Side-chain changes in a minibinder for GTP cyclohydrolase 1

The target was GTP cyclohydrolase 1.

Target sequence: MTLAHSKPNQVNRIDHKLPSLTTTKHPAVSEEEMRQAVRTLLLGLGEDPDREGLKDTPKRVVKALKFLTSGYNQSLEELLNGAVFHEDTNEMVLVRDIDLFSSCEHHILPILGRVHVAYIPDGKVIGLSKIARICEMYGRRLQAQERLTAQIADALQELLKPKGVAVLVEASHLCVVMRGVQKPGAWTSTSALRGEFANDAKTRQEFMSLVQHNPRLR

Starting binder sequence: MALEIRIKKEKAEEVFKGIRFVQILPVGGNEVIIGSPNEDGYNSSDEDYMYLEAKGDNLTEDDVEELKEYLKEFFEDRGIDDDDIEFEIID

In silico complex, binder last:
Amino acid sequence: MTLAHSKPNQVNRIDHKLPSLTTTKHPAVSEEEMRQAVRTLLLGLGEDPDREGLKDTPKRVVKALKFLTSGYNQSLEELLNGAVFHEDTNEMVLVRDIDLFSSCEHHILPILGRVHVAYIPDGKVIGLSKIARICEMYGRRLQAQERLTAQIADALQELLKPKGVAVLVEASHLCVVMRGVQKPGAWTSTSALRGEFANDAKTRQEFMSLVQHNPRLR
Amino acid sequence: MALEIRIKKEKAEEVFKGIRFVQILPVGGNEVIIGSPNEDGYNSSDEDYMYLEAKGDNLTEDDVEELKEYLKEFFEDRGIDDDDIEFEIID
Repeated sequence: MTLAHSKPNQVNRIDHKLPSLTTTKHPAVSEEEMRQAVRTLLLGLGEDPDREGLKDTPKRVVKALKFLTSGYNQSLEELLNGAVFHEDTNEMVLVRDIDLFSSCEHHILPILGRVHVAYIPDGKVIGLSKIARICEMYGRRLQAQERLTAQIADALQELLKPKGVAVLVEASHLCVVMRGVQKPGAWTSTSALRGEFANDAKTRQEFMSLVQHNPRLR
Repeated sequence: MALEIRIKKEKAEEVFKGIRFVQILPVGGNEVIIGSPNEDGYNSSDEDYMYLEAKGDNLTEDDVEELKEYLKEFFEDRGIDDDDIEFEIID
């Protein structure tokens, strides 16, 4: 697909920090090569990859991992598709309880939780469904929770130039729950607060109050 | 009892710059809360270190050693090795 008709607008000029499908340091790998790598892992674990329960496992693992990392194949520009609007509102925009299904870059094990996002517009707004899709794009990558949190906040800051941005991520890391120290009750909260949310305690408290109404995972 | 965690500032900033971090771990049958010692949750830093505290009720010496081992692995995964971290028990 050619991008000759696509022009950067003021929100897309900053997207150069986001991953691109055309920027890769390593050669492409076929799905068959990926399946063979999974088979090799099964052998290394002492299993028989030809047994009935495992013969299709390489295919299923590759398919699942590609889905869980599909955010690498997206760009913020394409995801937005021009859906930034001009409005003269000062009211906080809040989208809470966005499901988070991500993968730990350290062990490729699940990070499960939720994301809460708010911003205070300064002339530009974005569709509410696009906020959730931005979170999903960054979540569908190999991640560290602190980086995921920052990426979402930075993307909204650059796209909308708002008076403030607040991102709160709350998640359980199965790499902590199932291995290492094996702490099933462990959970991690990270927040990135910009502008008015960083500088005004009342604004910050309003956000925290609205997102903490029911903090337990469902 | 609390455990102070000091992390070399340049290494900590690669991970936590612009991020308020809180982690809750069950240790010794109690919740241990790891985060900034500052009341507002912002990073506590000086010229050389960023500071975190791990606080919990009734922590034993065995609990503290378990917590140190967890934290070493957590930080190693983020490119912060043992030489970048200092621990101190505080009351």

Every structure described here is a computed model of the complex, and every outcome is a prediction drawn from those models rather than a measurement.

Step 1. The starting design, which served as the first parent (the best design so far), received E66Y/Y70K/E73Q in its second helix. E66 and E73 had formed salt bridges with target K183 and R179, while Y70 lay against target V176 and V181. The variant ranked far lower and was dropped. It could not be placed on the target with confidence, so its contacts were unknown. Removing both acidic partners and putting a lysine by two valines in a basic region was probably a poor match, though no single change could be blamed.

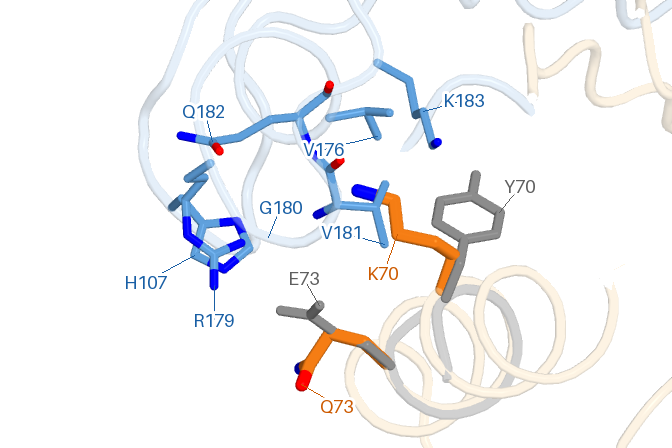
Y70K and E73Q, overlaid on the parent's pose near target V176, R179, V181 and K183, with old side chains in gray, new ones in orange and target residues in blue. Throughout, dashed lines are the polar contacts of just the one model drawn; a bond that most other predictions lack is treated as absent in the text.

Step 2. The changes were R20Y/D77H. R20, in the binder's second strand, had shared a backbone hydrogen bond with target S191, touched L193 and sat near the like-charged R204. D77, in the second helix, had rested against target H106 and hydrogen-bonded to it through the backbone. Predicted binding was essentially unchanged, and the parent stayed. Y20 kept the S191 bond but lost both the L193 contact and the charge repulsion, which may have offset each other. H77 did what D77 had done. Both hydrogen bonds used the binder's main chain, which likely explained why they survived.

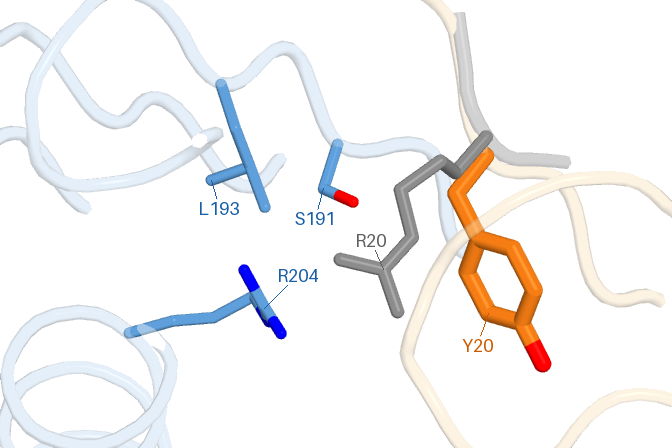
R20Y beside target S191, L193 and R204.

Step 3. G18I added a side chain in the loop leading into the binder's second strand, where the glycine backbone had hydrogen-bonded to target R194. This was predicted to impair binding severely, and it was discarded. No reliable bound arrangement emerged. Isoleucine is bulky and branches right next to the backbone, so it may have crowded the site or resisted the shape this loop needed.

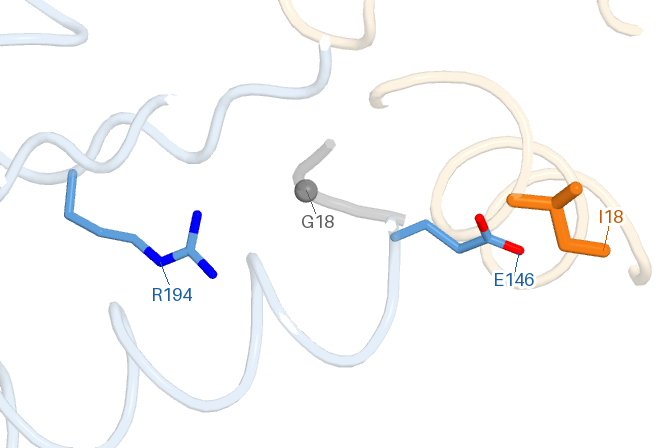
G18I, overlaid on the parent's pose, with target E146 and R194.

Step 4. P26Y altered the far end of the same strand. The proline had nestled against target K183, G185 and A186, with its backbone hydrogen-bonded to K183. The variant scored about level with the parent and was not kept. Y26 retained only the contact with G185. Losing the rest at no clear cost suggested that the proline's interactions were not essential.

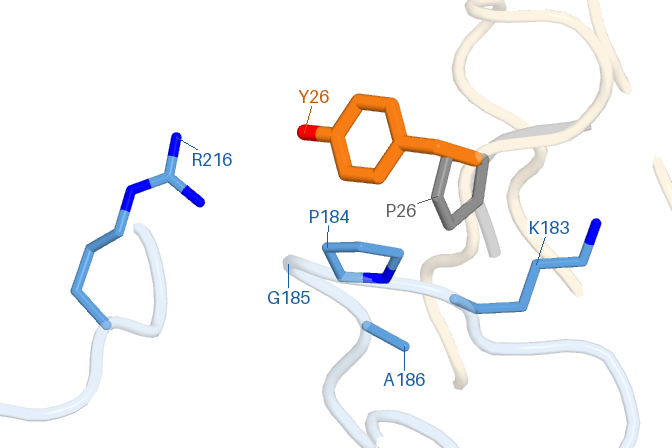
P26Y next to target K183, P184, G185 and A186.

Step 5. G18D/P26V revisited the binder's glycine that bonded to target R194 and its proline by target K183, G185 and A186. The ranking hardly moved, so the parent remained. D18 only grazed target S191, A192 and R194, and V26 only grazed K183. Elsewhere, binder F16 took over from I19 against target E146, and binder Y70 reached K183. Position 18 therefore did not strictly need glycine. Aspartate is small, polar and better than isoleucine at adopting unusual loop conformations, which could explain the contrast with step 3.

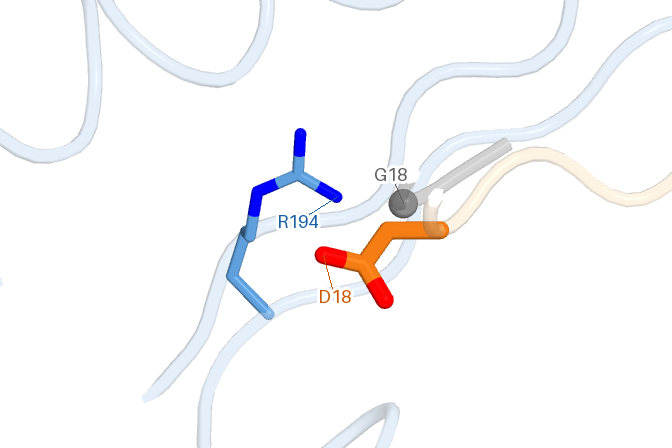
G18D near target R194.

Step 6. F21L replaced an aromatic residue in the binder's second strand that had leaned on target T188. The variant ranked higher and became the parent. L21 merely brushed target T188, S189 and T190, while binder F16, in the first helix, gained a contact with target E146. The smaller side chain may have let the binder settle more comfortably against the target's strand. That was only an inference, since position 21 itself ended up with weaker contact.

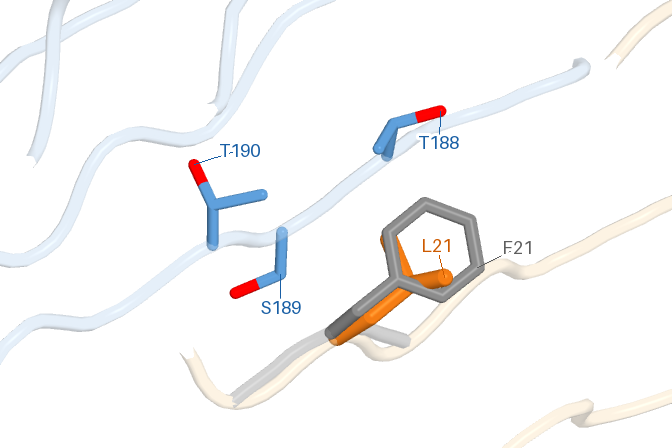
F21L facing target T188, S189 and T190.

Step 7. Y70L swapped out the helix tyrosine that had covered target V176 and V181. The change was predicted to destabilize the complex and was rejected. L70 made no lasting contact with the target, and binder E66 lost its packing and salt bridge with target K183. A new salt bridge between binder E31 and target R216 did not make up for this. Leucine is hydrophobic but apparently lacked the reach and broad face of the ring, which may also have held this helix where E66 could meet K183.

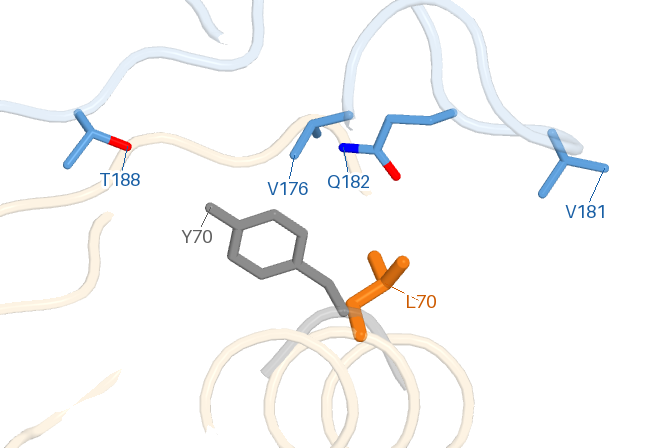
Y70L with target V176, V181, Q182 and T188.

Step 8. V15I/I24M changed two hydrophobic binder residues. V15, in the first helix, had touched target E146, and I24, in the second strand, had lain against target W187 and paired with its backbone. Together the changes were predicted to improve binding, and both were carried forward. I15 and M24 kept the same partners, and binder V22 now also touched W187, while binder P26 lost its packing with target G185 and binder E66 its packing with target K183. A flexible methionine may have fitted the tryptophan better, or the larger isoleucine may have filled space by E146. Neither change was tested alone.

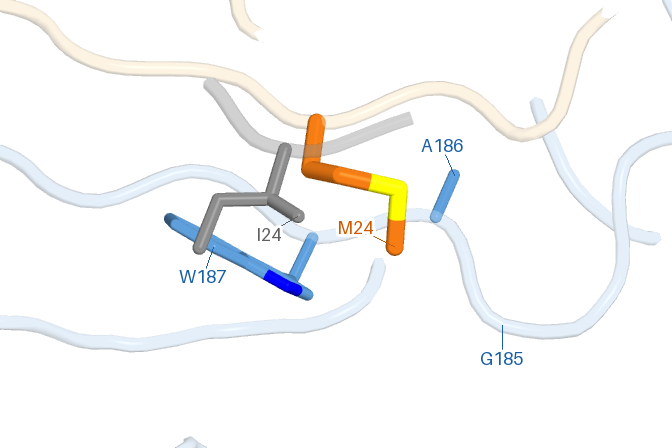
I24M alongside target G185, A186 and W187.

Step 9. Y42F/E47D made two conservative changes in binder loop positions. In this parent Y42 only skimmed target A198, and E47 had no persistent partner on the target. The variant ranked about the same and was set aside. F42 settled against target L193 and R204, while D47 stayed out of the interface. The ring found new neighbors once its hydroxyl was gone, but these evidently added little.

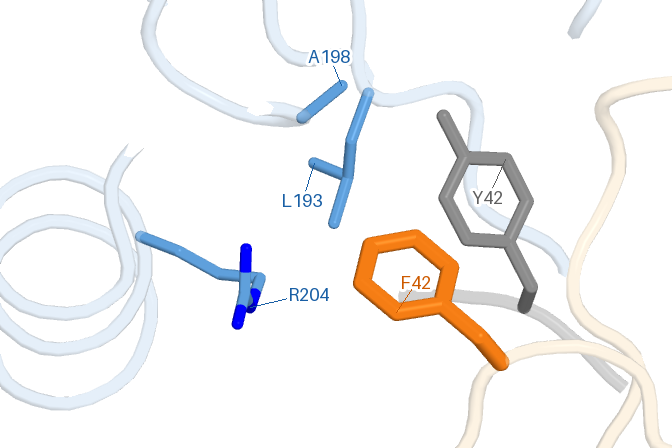
Y42F among target L193, A198 and R204.

Step 10. E10D shortened an acidic side chain in the binder's first helix that had not engaged the target. It made no appreciable difference to predicted binding, and the parent was retained. D10 did not engage the target either. A neutral result was unsurprising for a change that kept the charge and lay away from the interface.

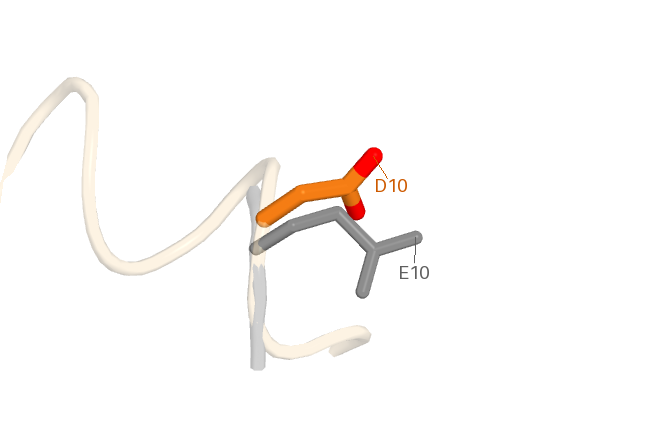
E10D, with no target residue near enough to be drawn.

Step 11. P26Q/D40E/Y70M touched three parts of the binder. P26 had contacted target K183 and A186 and made a backbone hydrogen bond to K183, loop residue D40 had lightly touched target R204, and Y70 had sat on target V176 and V181. The combination scored below the parent and was abandoned. Q26 kept only packing against K183, the longer E40 formed a salt bridge with R204, and M70 left the valines for target Q182. Given the tolerance of position 26 in steps 4 and 5 and the result of step 7, losing the tyrosine was the likeliest cause, although this step did not isolate it.

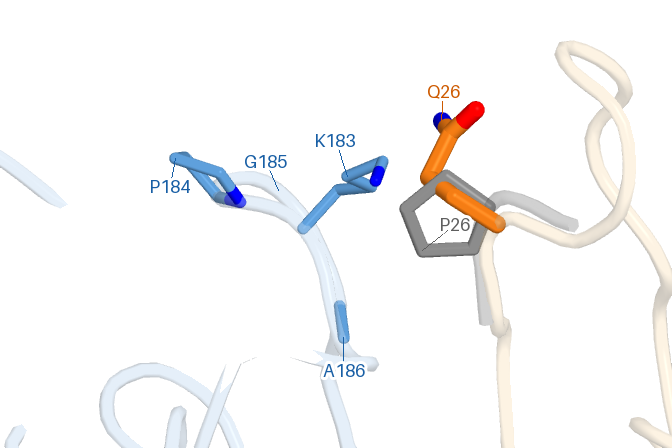
P26Q by target K183, P184, G185 and A186.

Step 12. I19H replaced the binder loop residue that had been tucked among target E146, T149, A150, T190 and A192. The variant ranked far below the parent and went no further. H19 held on to A192 alone, and renewed packing between binder E66 and target K183 did not compensate. This site, where a target helix meets a target strand, offered methyl groups from threonines and alanines. A flat, polar imidazole probably could not fill it as the branched hydrocarbon had.

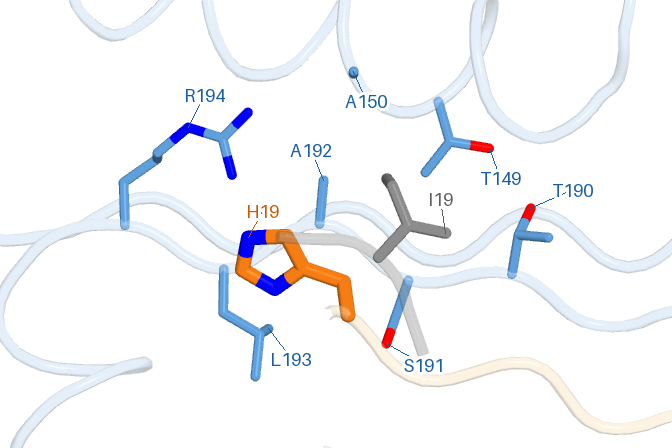
I19H amid target T149, A150, T190 and A192.

Step 13. L25M changed a residue in the binder's second strand that had made only glancing contact with target V181 and A186. The complex was predicted to be about as stable as before, so leucine stayed. M25 reached target K183 and sat more firmly against A186. Either hydrophobic side chain seemed adequate here, and the added contact brought no clear benefit.

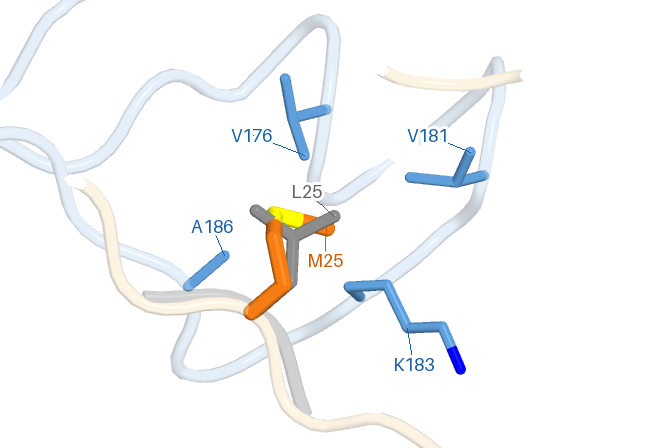
L25M close to target V176, V181, K183 and A186.

Step 14. E10D/Y42F combined changes at binder E10, which lay clear of the target, and binder Y42, which just reached target A198. The pair scored on a par with the parent and was not adopted. D10 again found no partner, and F42 lay against target A198 and R204. As in step 9, the phenylalanine gained contacts without a matching gain in rank.

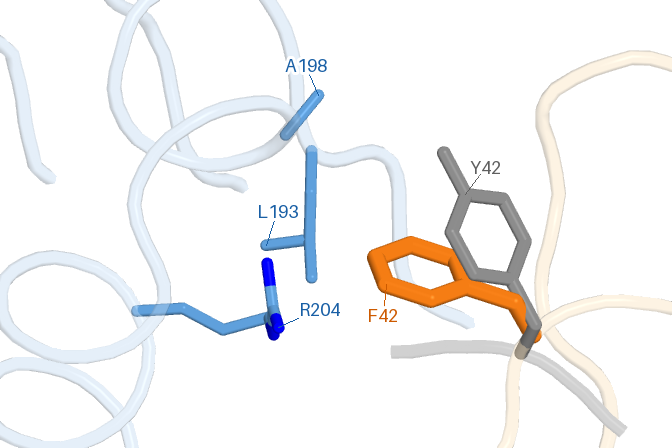
Y42F in the vicinity of target L193, A198 and R204.

Step 15. The changes were E31K/Y42F/D77E. E31, in the binder's third strand, had no regular target contact in the parent, Y42 lightly touched target A198, and D77 rested on target H106 with a backbone hydrogen bond to it. This set was predicted to stabilize the complex, and all three changes were kept. K31 remained off the interface, F42 leaned on target R204, and E77 preserved both interactions with H106. Binder R20 regained its contact with target L193, along with its closeness to the like-charged R204. Y42F had brought no gain in steps 9 and 14, which pointed toward E31K, D77E or the combination. Glutamate generally suits a helix better than aspartate does, but the contacts did not explain the improvement.

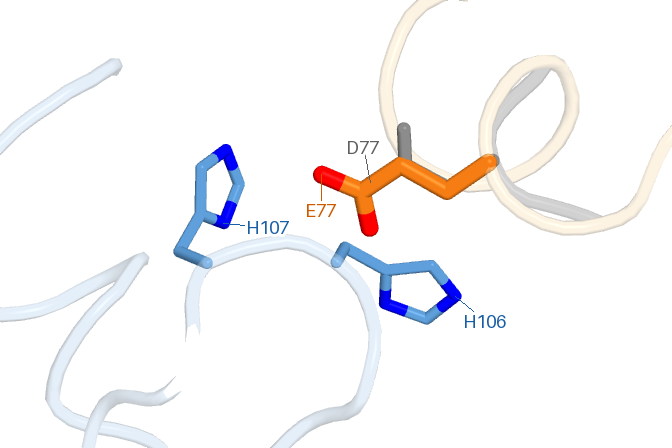
D77E next to target H106 and H107.

The design from step 15 was the best overall. It carried V15I/F21L/I24M/E31K/Y42F/D77E, ranked far higher than the starting design and had a confidently modeled interface.

Final binder sequence: MALEIRIKKEKAEEIFKGIRLVQMLPVGGNKVIIGSPNEDGFNSSDEDYMYLEAKGDNLTEDDVEELKEYLKEFFEERGIDDDDIEFEIID

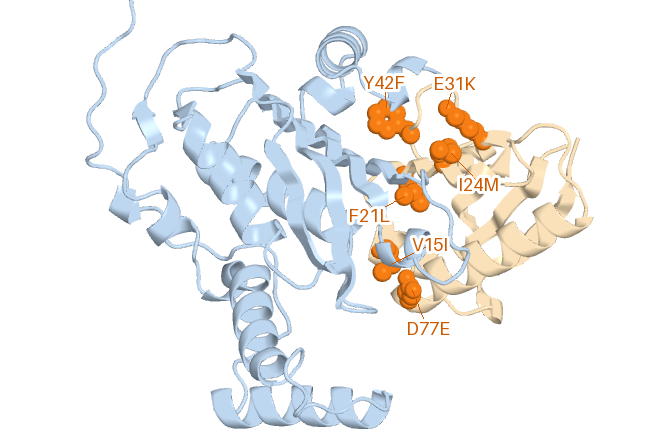
The whole final complex, with the target in pale blue, the binder in pale orange and the side chains that differ from the start as orange spheres.

The predictions favored a binder whose strand ran along the target's, with the backbones of binder positions 20, 22 and 24 bonded to target S191, S189 and W187, and binder Q23 hydrogen-bonded to target T188. Around that pairing they favored leucine over phenylalanine at binder position 21, and hydrophobic side chains against target W187 (binder V22 and M24) and E146 (binder I15 and F16). Binder R78 also formed a salt bridge with E146.

The clearest side-chain preferences were for binder I19, an aliphatic residue filling the site around target T149, A150, T190 and A192, and binder Y70, a large ring over target V176 and V181. The best design also kept acidic binder residues at 66 and 73 opposite target K183 and R179, though these were only ever changed together with Y70. Binder positions 10, 20, 25, 26, 42, 47 and 77 tolerated the replacements tried, and extra contacts at 25 or 42 did not by themselves raise the rank. The predictions argued against a bulky branched residue at binder position 18, histidine at 19, giving up the ring at 70, and making the second helix less acidic where it faced the target's basic loop.